# Mutating a minibinder against dTDP-glucose 4,6-dehydratase

The target is dTDP-glucose 4,6-dehydratase: MESILVTGGAGYVGSTLVPTLLTEGYKVRVLDNLTYGGFGLLQNFMNENFDFIHGDASDEQIVKKSLKDIDHIIHLAALVGYPACKRYPDVAEKSNVRTTEVIKKLKSSEQWFIYSSTGSVYGVVTDDICTETTPANALSIYGETKVRAENIVLTEDKSIVYRFATAFGISPRLRLDLLINNFVFQVLKNKSLIVYEKSFKRTFIHVDDMAKSFIFAIKNRDKMAGEIYNVGNTSMNYTKEKLCYMIKDRMDYYLHFAEYDGDADKRNYEVSYDKINKLGYNTTISMEQGIDELFKALEVIDIPNIYSNHAIL

The starting minibinder is: GDDFEEILGSENAEAFQEFLKLFREQAIDQFDEDENDFVFQELFQEFVKLMRDGGEFTKEVFKEMLEKL

Predicted complex (target, then binder):
């Protein structure tokens, strides 16, 4: 029975991933500092294969303890949202770079190092299609620190770097700052939505499909070693405008597109997912299914302030 | 239709255009694209509250809104 360490396992991706890994028959240890709470993990505590360490992934003593008897490391510990990163740039550095350095320093060469990165590392691109060989050109502190962390992980032979499309969908630790999740929330709350830059395209991936990609990485690791993979599917590429009308198909609301003169220089770029698709990974959850899921949940369940970065002081 | 400028009146239309300009100049270029829309929605809600209370929208007010996110 293989054992997996999930850093950041109490977060949006982690709280979905952990029960998925347990169901697949893995032992799972979570390392999390609980900045956003741990309620999303509560269902796992009766499972004898679930273990939890409360601590910071930048703390060498805690990481050394966490790595004991681990076969695979899924490093999700990262990023507080935009306001926190702007206000506390040293938190982004600590969360993304220092934690990765500590794990690299203390792990053995036999332990797999799987890193959750982001498609936003490509930045503003003048070419039509981004592949894994397109140079990273991050424009934010968040993106820059993720690129640095990728480079640290890739110094390991037994490593995999995932650059995810934009996440959406319900998780035990829901994020309302993600585009689709936020739009549905705003529509339910205000019966209206104001959208800027309606023509921008983004590729989306449901959080359950993100969880499945990590299982795919573990099962196919020998074919994936030492490389970067864009994770998503081109069929999940949508403009904001199309997304707004897809949401409107589910529930009517007042929609206004805020246009600003001077937006003509924005460039859409696309991301290729051929590399991971050729290995047999594909997404399984459609945008319509995710929108319906979000409406069903958020129509009846009030989301407390602990899912907002401003509520965590 | 119910254009946002029509809802707020012509005097607020100029403030809204200044809001969009400041958002582009001071917020949009500095962070993960996944968060841009959340930041816009939060700032827009504060802008609407200010204008409905008869307040004055300035660059300094926008900066304060952004810092409080």
């Amino acid at each position: 029975m293989e054992s997996i360490l999930v850093t950041g396992g109490a977060g949006y991706v982690g709280s979905t991933l952990v029960p998925t890994l347990l169901t697949e028959g893995y032992k799972v240890r979570v390392l999390d500092n609980l900045t956003y709470g741990g309620f999303g993990l509560l269902q796992n505590f009766m499972n004898e294969n679930f273990d939890f360490i409360h601590g910071d992934a930048s703390d060498e003593q805690i990481v050394k303890k966490s790595l004991k008897d681990i076969d695979h490391i899924i490093h999700l510990a990262a990023l507080v949202g935009y306001p926190a990163c702007k206000r506390y740039p040293d938190v982004a550095e600590k969360s993304n770079v220092r934690t990765t350095e500590v794990i690299k320093k203390l792990k053995s060469s036999e332990q797999w190092f799987i890193y959750s990165s982001t498609g936003s590392v490509y930045g503003v691109v003048t070419d039509d299609i981004c592949t894994e060989t397109t140079p990273a050109n991050a424009l934010s502190i968040y993106g820059e620190t993720k690129v640095r962390a990728e480079n640290i992980v890739l110094t390991e032979d037994k490593s995999i770097v995932y650059r995810f499309a934009t996440a959406f969908g319900i998780s035990p630790r829901l994020r309302l700052d993600l585009l689709i999740n936020n739009f549905v929330f705003q529509v339910l709350k205000n019966k209206s939505l104001i959208v800027y830059e309606k023509s921008f395209k983004r590729t989306f991936i449901h959080v359950d499909d993100m969880a499945k990609s990590f299982i795919f990485a573990i099962k196919n690791r020998d074919k994936m070693a030492g490389e970067i993979y864009n994770v998503g599917n081109t069929s999940m590429n949508y403009t904001k405008e199309k997304l707004c009308y897809m949401i409107k198909d589910r529930m009517d609301y007042y929609l206004h597109f805020a246009e600003y003169d001077g937006d003509a220089d924005k460039r859409n770029y696309e991301v290729s997912y051929d590399k991971i698709n050729k290995l047999g990974y594909n997404t399984t959850i459609s945008m319509e299914q995710g929108i319906d899921e979000l409406f069903k949940a958020l129509e009846v369940i009030d989301i407390p302030n602990i899912y907002s970065n401003h509520a965590i002081l | 239709g119910d254009d946002f400028e029509e809802i707020l009146g012509s005097e607020n239309a100029e403030a809204f255009q200044e809001f969009l300009k400041l958002f582009r100049e001071q917020a949009i270029d500095q962070f993960d694209e996944d968060e841009n829309d959340f930041v816009f929605q939060e700032l827009f809600q504060e802008f609407v509250k200010l204008m409905r209370d008869g307040g004055e929208f300035t660059k300094e007010v926008f900066k304060e809104m952004l810092e409080k996110l």

All structures and binding effects here are computed rather than measured.

## Trial 1: Q17H, F31W, E33W and D37I

With Q17H, F31W, E33W and D37I, the design ranks lower than the start, which remains the parent sequence. In binder helix 3, Trp33 lies against target Leu179 and Phe200, but Ile37 cannot form the salt bridges that Asp37 makes with target Arg202 and Lys240. Binder His17 gains packing on target Tyr260, and Trp31 keeps target Tyr82. Removing two acids beside a basic patch probably costs more than the added packing returns.

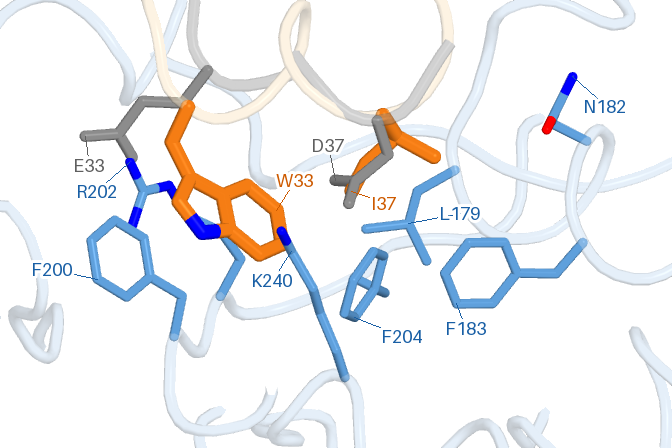
E33W and D37I, with old side chains gray, new ones orange, and target residues including Leu179, Arg202 and Lys240 blue. These views use one predicted model apiece and draw its polar contacts as dashes; the discussion ignores those that don't recur across predictions.

## Trial 2: A27E and E67S

A27E and E67S are predicted to be tolerated without benefit, so neither is kept. In binder helix 2, Glu27 gains a hydrogen bond to target Tyr196 but approaches the like-charged target Glu197. Binder position 67 loses its backbone hydrogen bond to target Arg87. These effects may cancel.

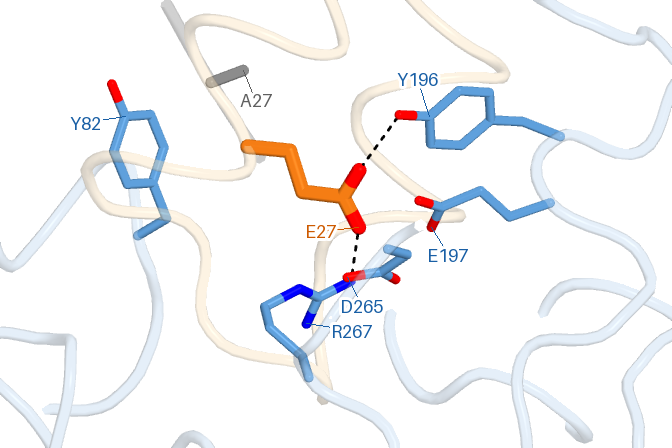
A27E beside target Tyr196, Glu197 and Arg267.

## Trial 3: D32E and F44Y

Computed binding holds about level with D32E and F44Y, and the parent sequence stays. The longer Glu32 reaches from a binder loop to hydrogen-bond with target Ser120 and Ser140, while binder Tyr44 rests on target Ile194 as phenylalanine does. The contacts do not explain why the extra bonds bring no gain.

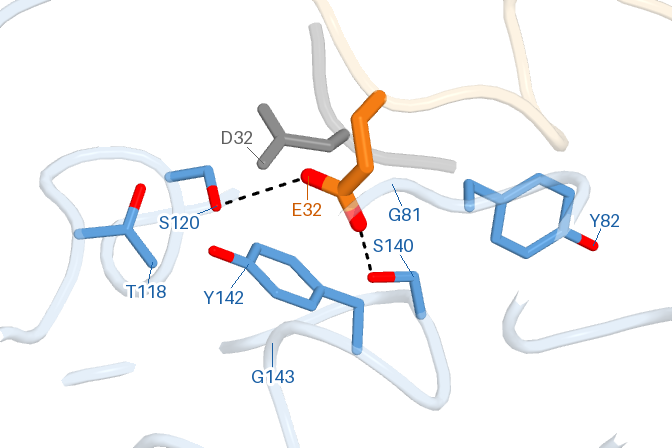
D32E among target Tyr82, Ser120, Ser140 and Tyr142.

## Trial 4: E35N and E42S

The pair E35N and E42S, both in helix 3, ranks about the same and is set aside. Binder Asn35 removes a negative charge near target Asp177 and hydrogen-bonds to the target backbone there and at Tyr82; binder Ser42 has no lasting contact. Any relief may be offset by the lost hydrogen bond between binder Gln45 and target Gln186.

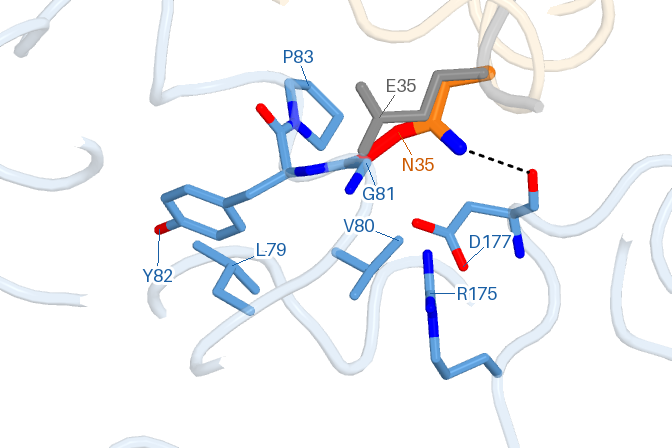
E35N near target Gly81, Tyr82 and Asp177.

## Trial 5: R24H and F38W

R24H and F38W are predicted to stabilize the complex, and both enter the parent sequence. In binder helix 2, His24 trades arginine's salt bridges with target Glu197 and Asp263 for hydrogen bonds to target Tyr196 and Asp263. In helix 3, Trp38 presents a larger ring to the same target partners, Asp177 and His310. Either the compact polar ring or the broader aromatic surface could be responsible.

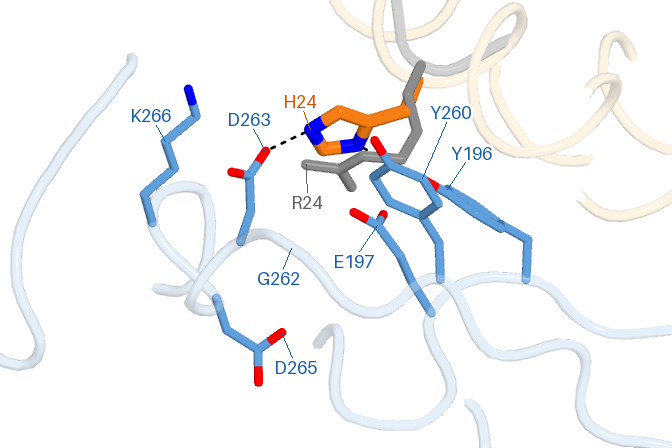
R24H with target Tyr196, Glu197, Tyr260 and Asp263.

## Trial 6: F31H and F44S

Adding F31H and F44S gives a design that ranks higher and becomes the parent sequence. The binder's loop residue His31 stays against target Tyr82 and adds a backbone hydrogen bond to target Ser140. Binder Ser44 only grazes target Ile194, where phenylalanine packs. The new bond may outweigh the lost packing, although neither mutation is tested alone.

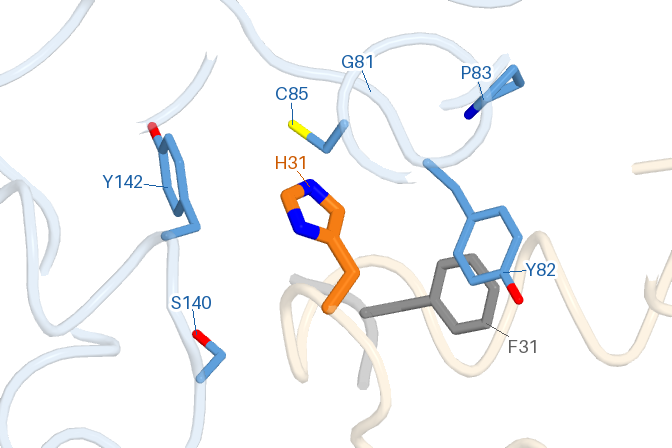
F31H beside target Tyr82, Pro83 and Ser140.

## Trial 7: D3G, N36Q, E42L and S44K

Computed binding goes down with D3G, N36Q, E42L and S44K, and all are dropped. Binder Lys44 packs against target Ile194, but Gln36 merely brushes target Glu197 and Arg267. Binder Gly3 and Leu42 lose faint contacts with target Tyr254 and Gln186, respectively. A charge beside a hydrophobic side chain may be unfavorable, but no cause is clear.

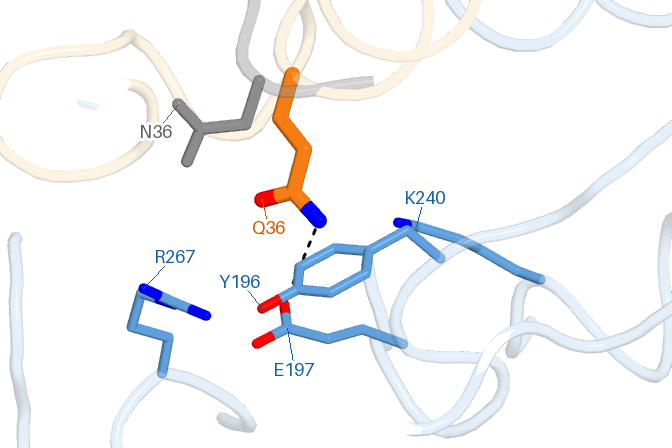
N36Q near target Tyr196, Glu197 and Arg267.

## Trial 8: F4Y, E5K, Q30L and N36V

Together, F4Y, E5K, Q30L and N36V are predicted to be advantageous, and they are carried forward. In binder helix 1, Tyr4 leaves target His256 and spreads across target Asn190, Ser192, Ile194 and Tyr254, while Lys5 also reaches that tyrosine. Binder Leu8 and Phe16 now cover target His256. Binder Leu30 settles on target Tyr82, and Val36 on target Tyr196 and Arg267. Replacing loosely engaged amides with hydrophobic groups plausibly suits these aromatic surfaces, though the credit cannot be divided.

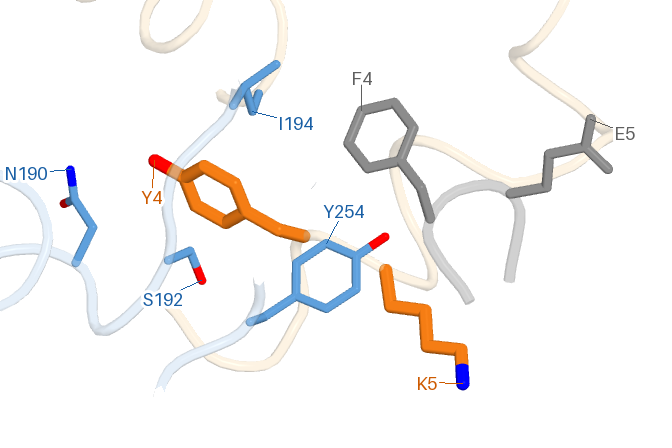
F4Y and E5K near target Asn190, Ser192, Ile194 and Tyr254, with the old binder laid onto the new pose.

## Trial 9: Y4R and Q45R

The variant with Y4R and Q45R ranks worse and is discarded. Binder Arg4 hydrogen-bonds to target Ser192 but gives up tyrosine's packing on target Ile194. In helix 3, Arg45 loses glutamine's hydrogen bond to target Gln186. Either loss could account for the decline.

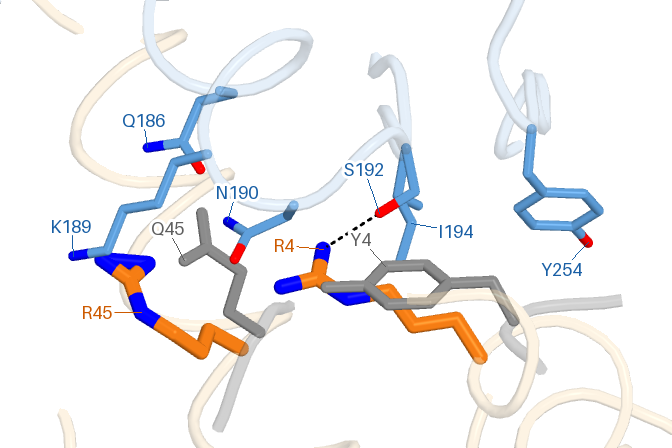
Y4R and Q45R with target Gln186, Ser192 and Ile194.

## Trial 10: V39I and L69A

V39I and L69A are predicted to destabilize the complex, leaving the parent sequence unchanged. Neither binder position, in helix 3 or at the C-terminus, has much target contact before or after, so local contacts explain little. Farther away, binder Tyr4 slips off target Asn190.

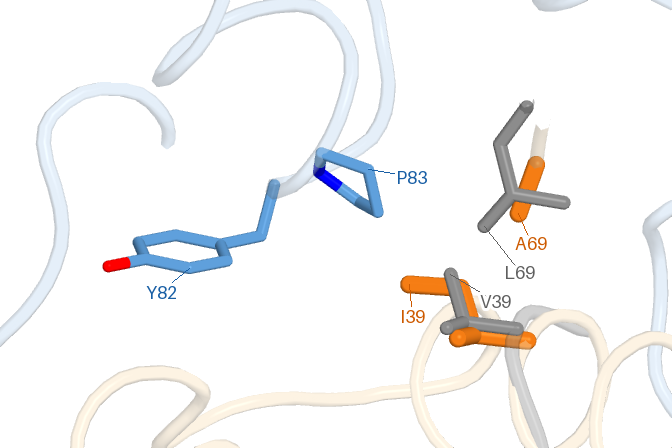
L69A and V39I with target Tyr82 and Pro83.

## Trial 11: L30V and E42L

With L30V and E42L the design ranks lower, and neither is retained. Binder Val30 still meets target Tyr82, while Leu42 loses a faint contact with target Gln186. Elsewhere, binder Glu35 leaves target Tyr82 and approaches both target Arg175 and Asp177. That rearrangement, or valine's weaker helix preference, may contribute.

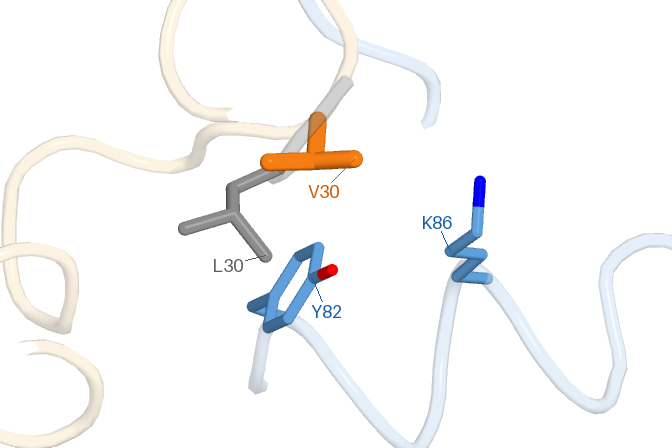
L30V beside target Tyr82 and Lys86.

## Trial 12: K5L, H31N, E35S and L69R

The combination K5L, H31N, E35S and L69R is predicted to be severely damaging and is rejected. Binder Leu5 largely loses target Tyr254. Binder Ser35 touches target Pro83 but forfeits glutamate's contacts with target Gly81 and Tyr82, including a hydrogen bond. New backbone hydrogen bonds, from binder Asn31 to target Arg267 and binder Arg69 to target His310, apparently cannot compensate.

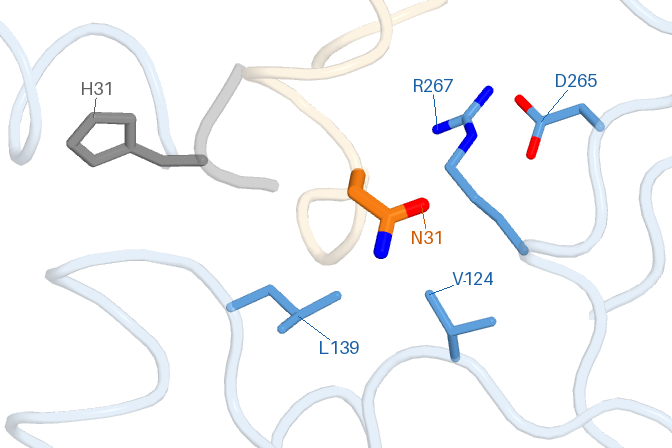
H31N near target Leu139 and Arg267, with the old binder laid onto the new pose.

## Trial 13: F23I and S44M

Computed binding goes down sharply with F23I and S44M, so the parent sequence stands. Binder Ile23, in helix 2, still contacts target Tyr196, and Met44 meets target Ile194, as serine now does. Binder Phe16, however, loses target His256 and Ala258. Removing a ring-to-ring contact may unsettle helix 2, but the contacts do not fully explain so large a drop.

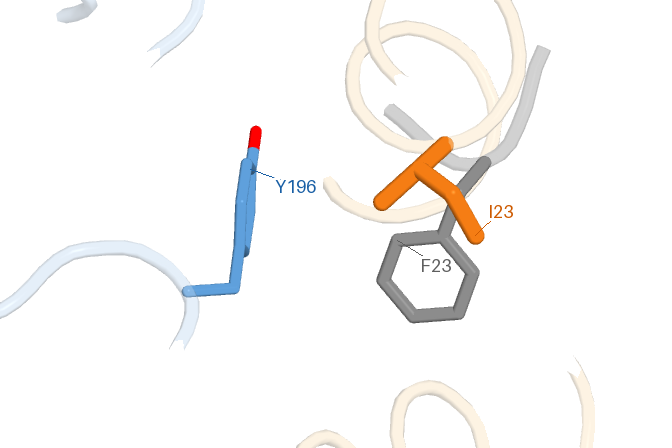
F23I against target Tyr196.

## Trial 14: E35Q and S44A

E35Q with S44A ranks worse and is not adopted. Binder Gln35 adds a hydrogen bond to target Asp177 but no longer packs against target Tyr82, although it still bonds to that backbone. Binder Ala44 keeps target Ile194. Binder Tyr4, Phe16 and Phe40 each lose some packing, which may outweigh the polar gains.

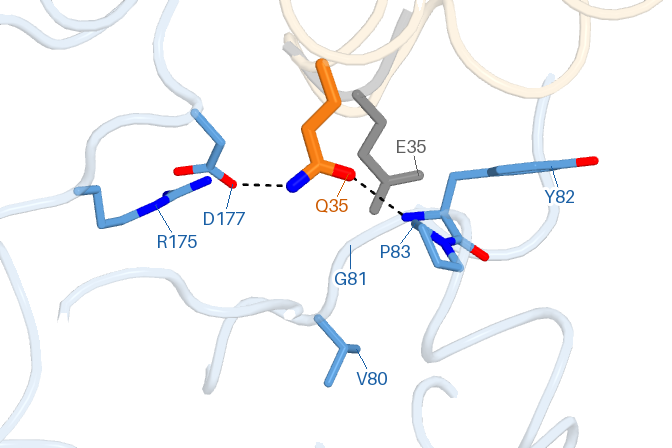
E35Q among target Gly81, Tyr82 and Asp177.

## Trial 15: Q26V and E35V

Q26V and E35V make computed binding go up, and both join the parent sequence. Binder Val35 gives up a hydrogen bond but keeps its packing on target Tyr82, while Val26, in helix 2, loses a fleeting touch with that ring. An uncharged, hydrophobic residue at position 35 may suit a site between an aromatic ring and target Asp177, though an indirect effect of Val26 remains possible.

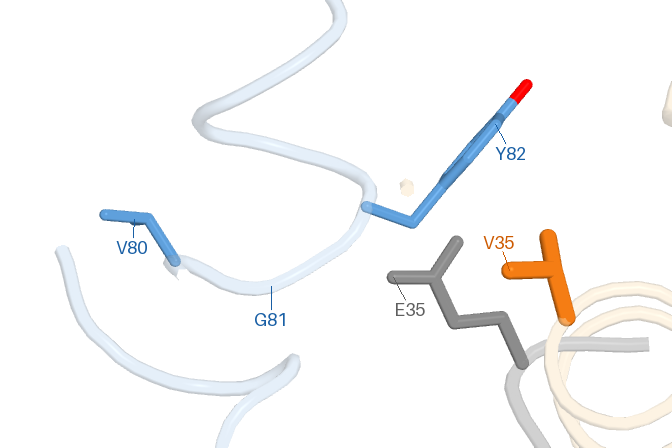
E35V beside target Val80, Gly81 and Tyr82.

## The resulting design

The best design carries F4Y, E5K, R24H, Q26V, Q30L, F31H, E35V, N36V, F38W and F44S. It ranks far higher than the start, and its interface is confidently predicted.

Its sequence is: GDDYKEILGSENAEAFQEFLKLFHEVAIDLHDEDVVDWVFQELSQEFVKLMRDGGEFTKEVFKEMLEKL

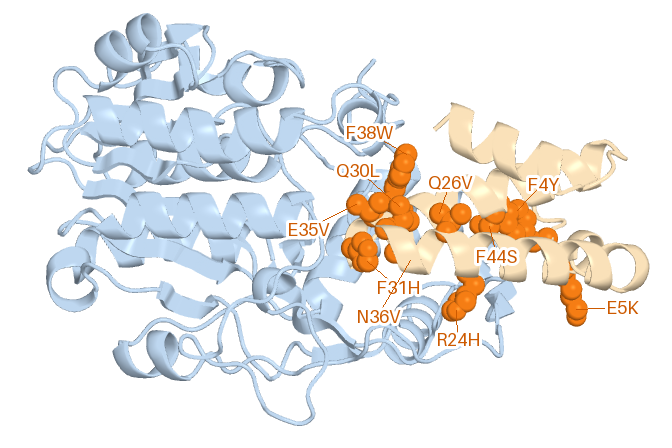
The final complex, with the target pale blue, the binder pale orange and the mutated side chains as orange spheres.

## What the predictions favor

Because mutations always come in groups, preferences at single positions are inferences. The predictions favor aromatic and aliphatic cover on three target surfaces: binder Tyr4, Leu8, Phe16 and Phe40 around target Ile194 and His256; binder Phe23 and Val36 on target Tyr196; and binder Leu30, Val35 and Trp38 on target Tyr82.

Among polar residues, they favor acids at binder positions 33, 34 and 37, facing the target's Arg202 and Lys240 patch. Histidines at binder positions 24 and 31, hydrogen-bonding glutamines at 41 and 45, lysine at 5 and serine at 44 complete the preferred set.

The lower-ranked variants argue against stripping the acids from helix 3, replacing the rings at binder positions 4 and 23, or pulling binder Tyr4 away from target Asn190, a loss many of them share. Extra hydrogen bonds alone are an unreliable route to better predicted binding.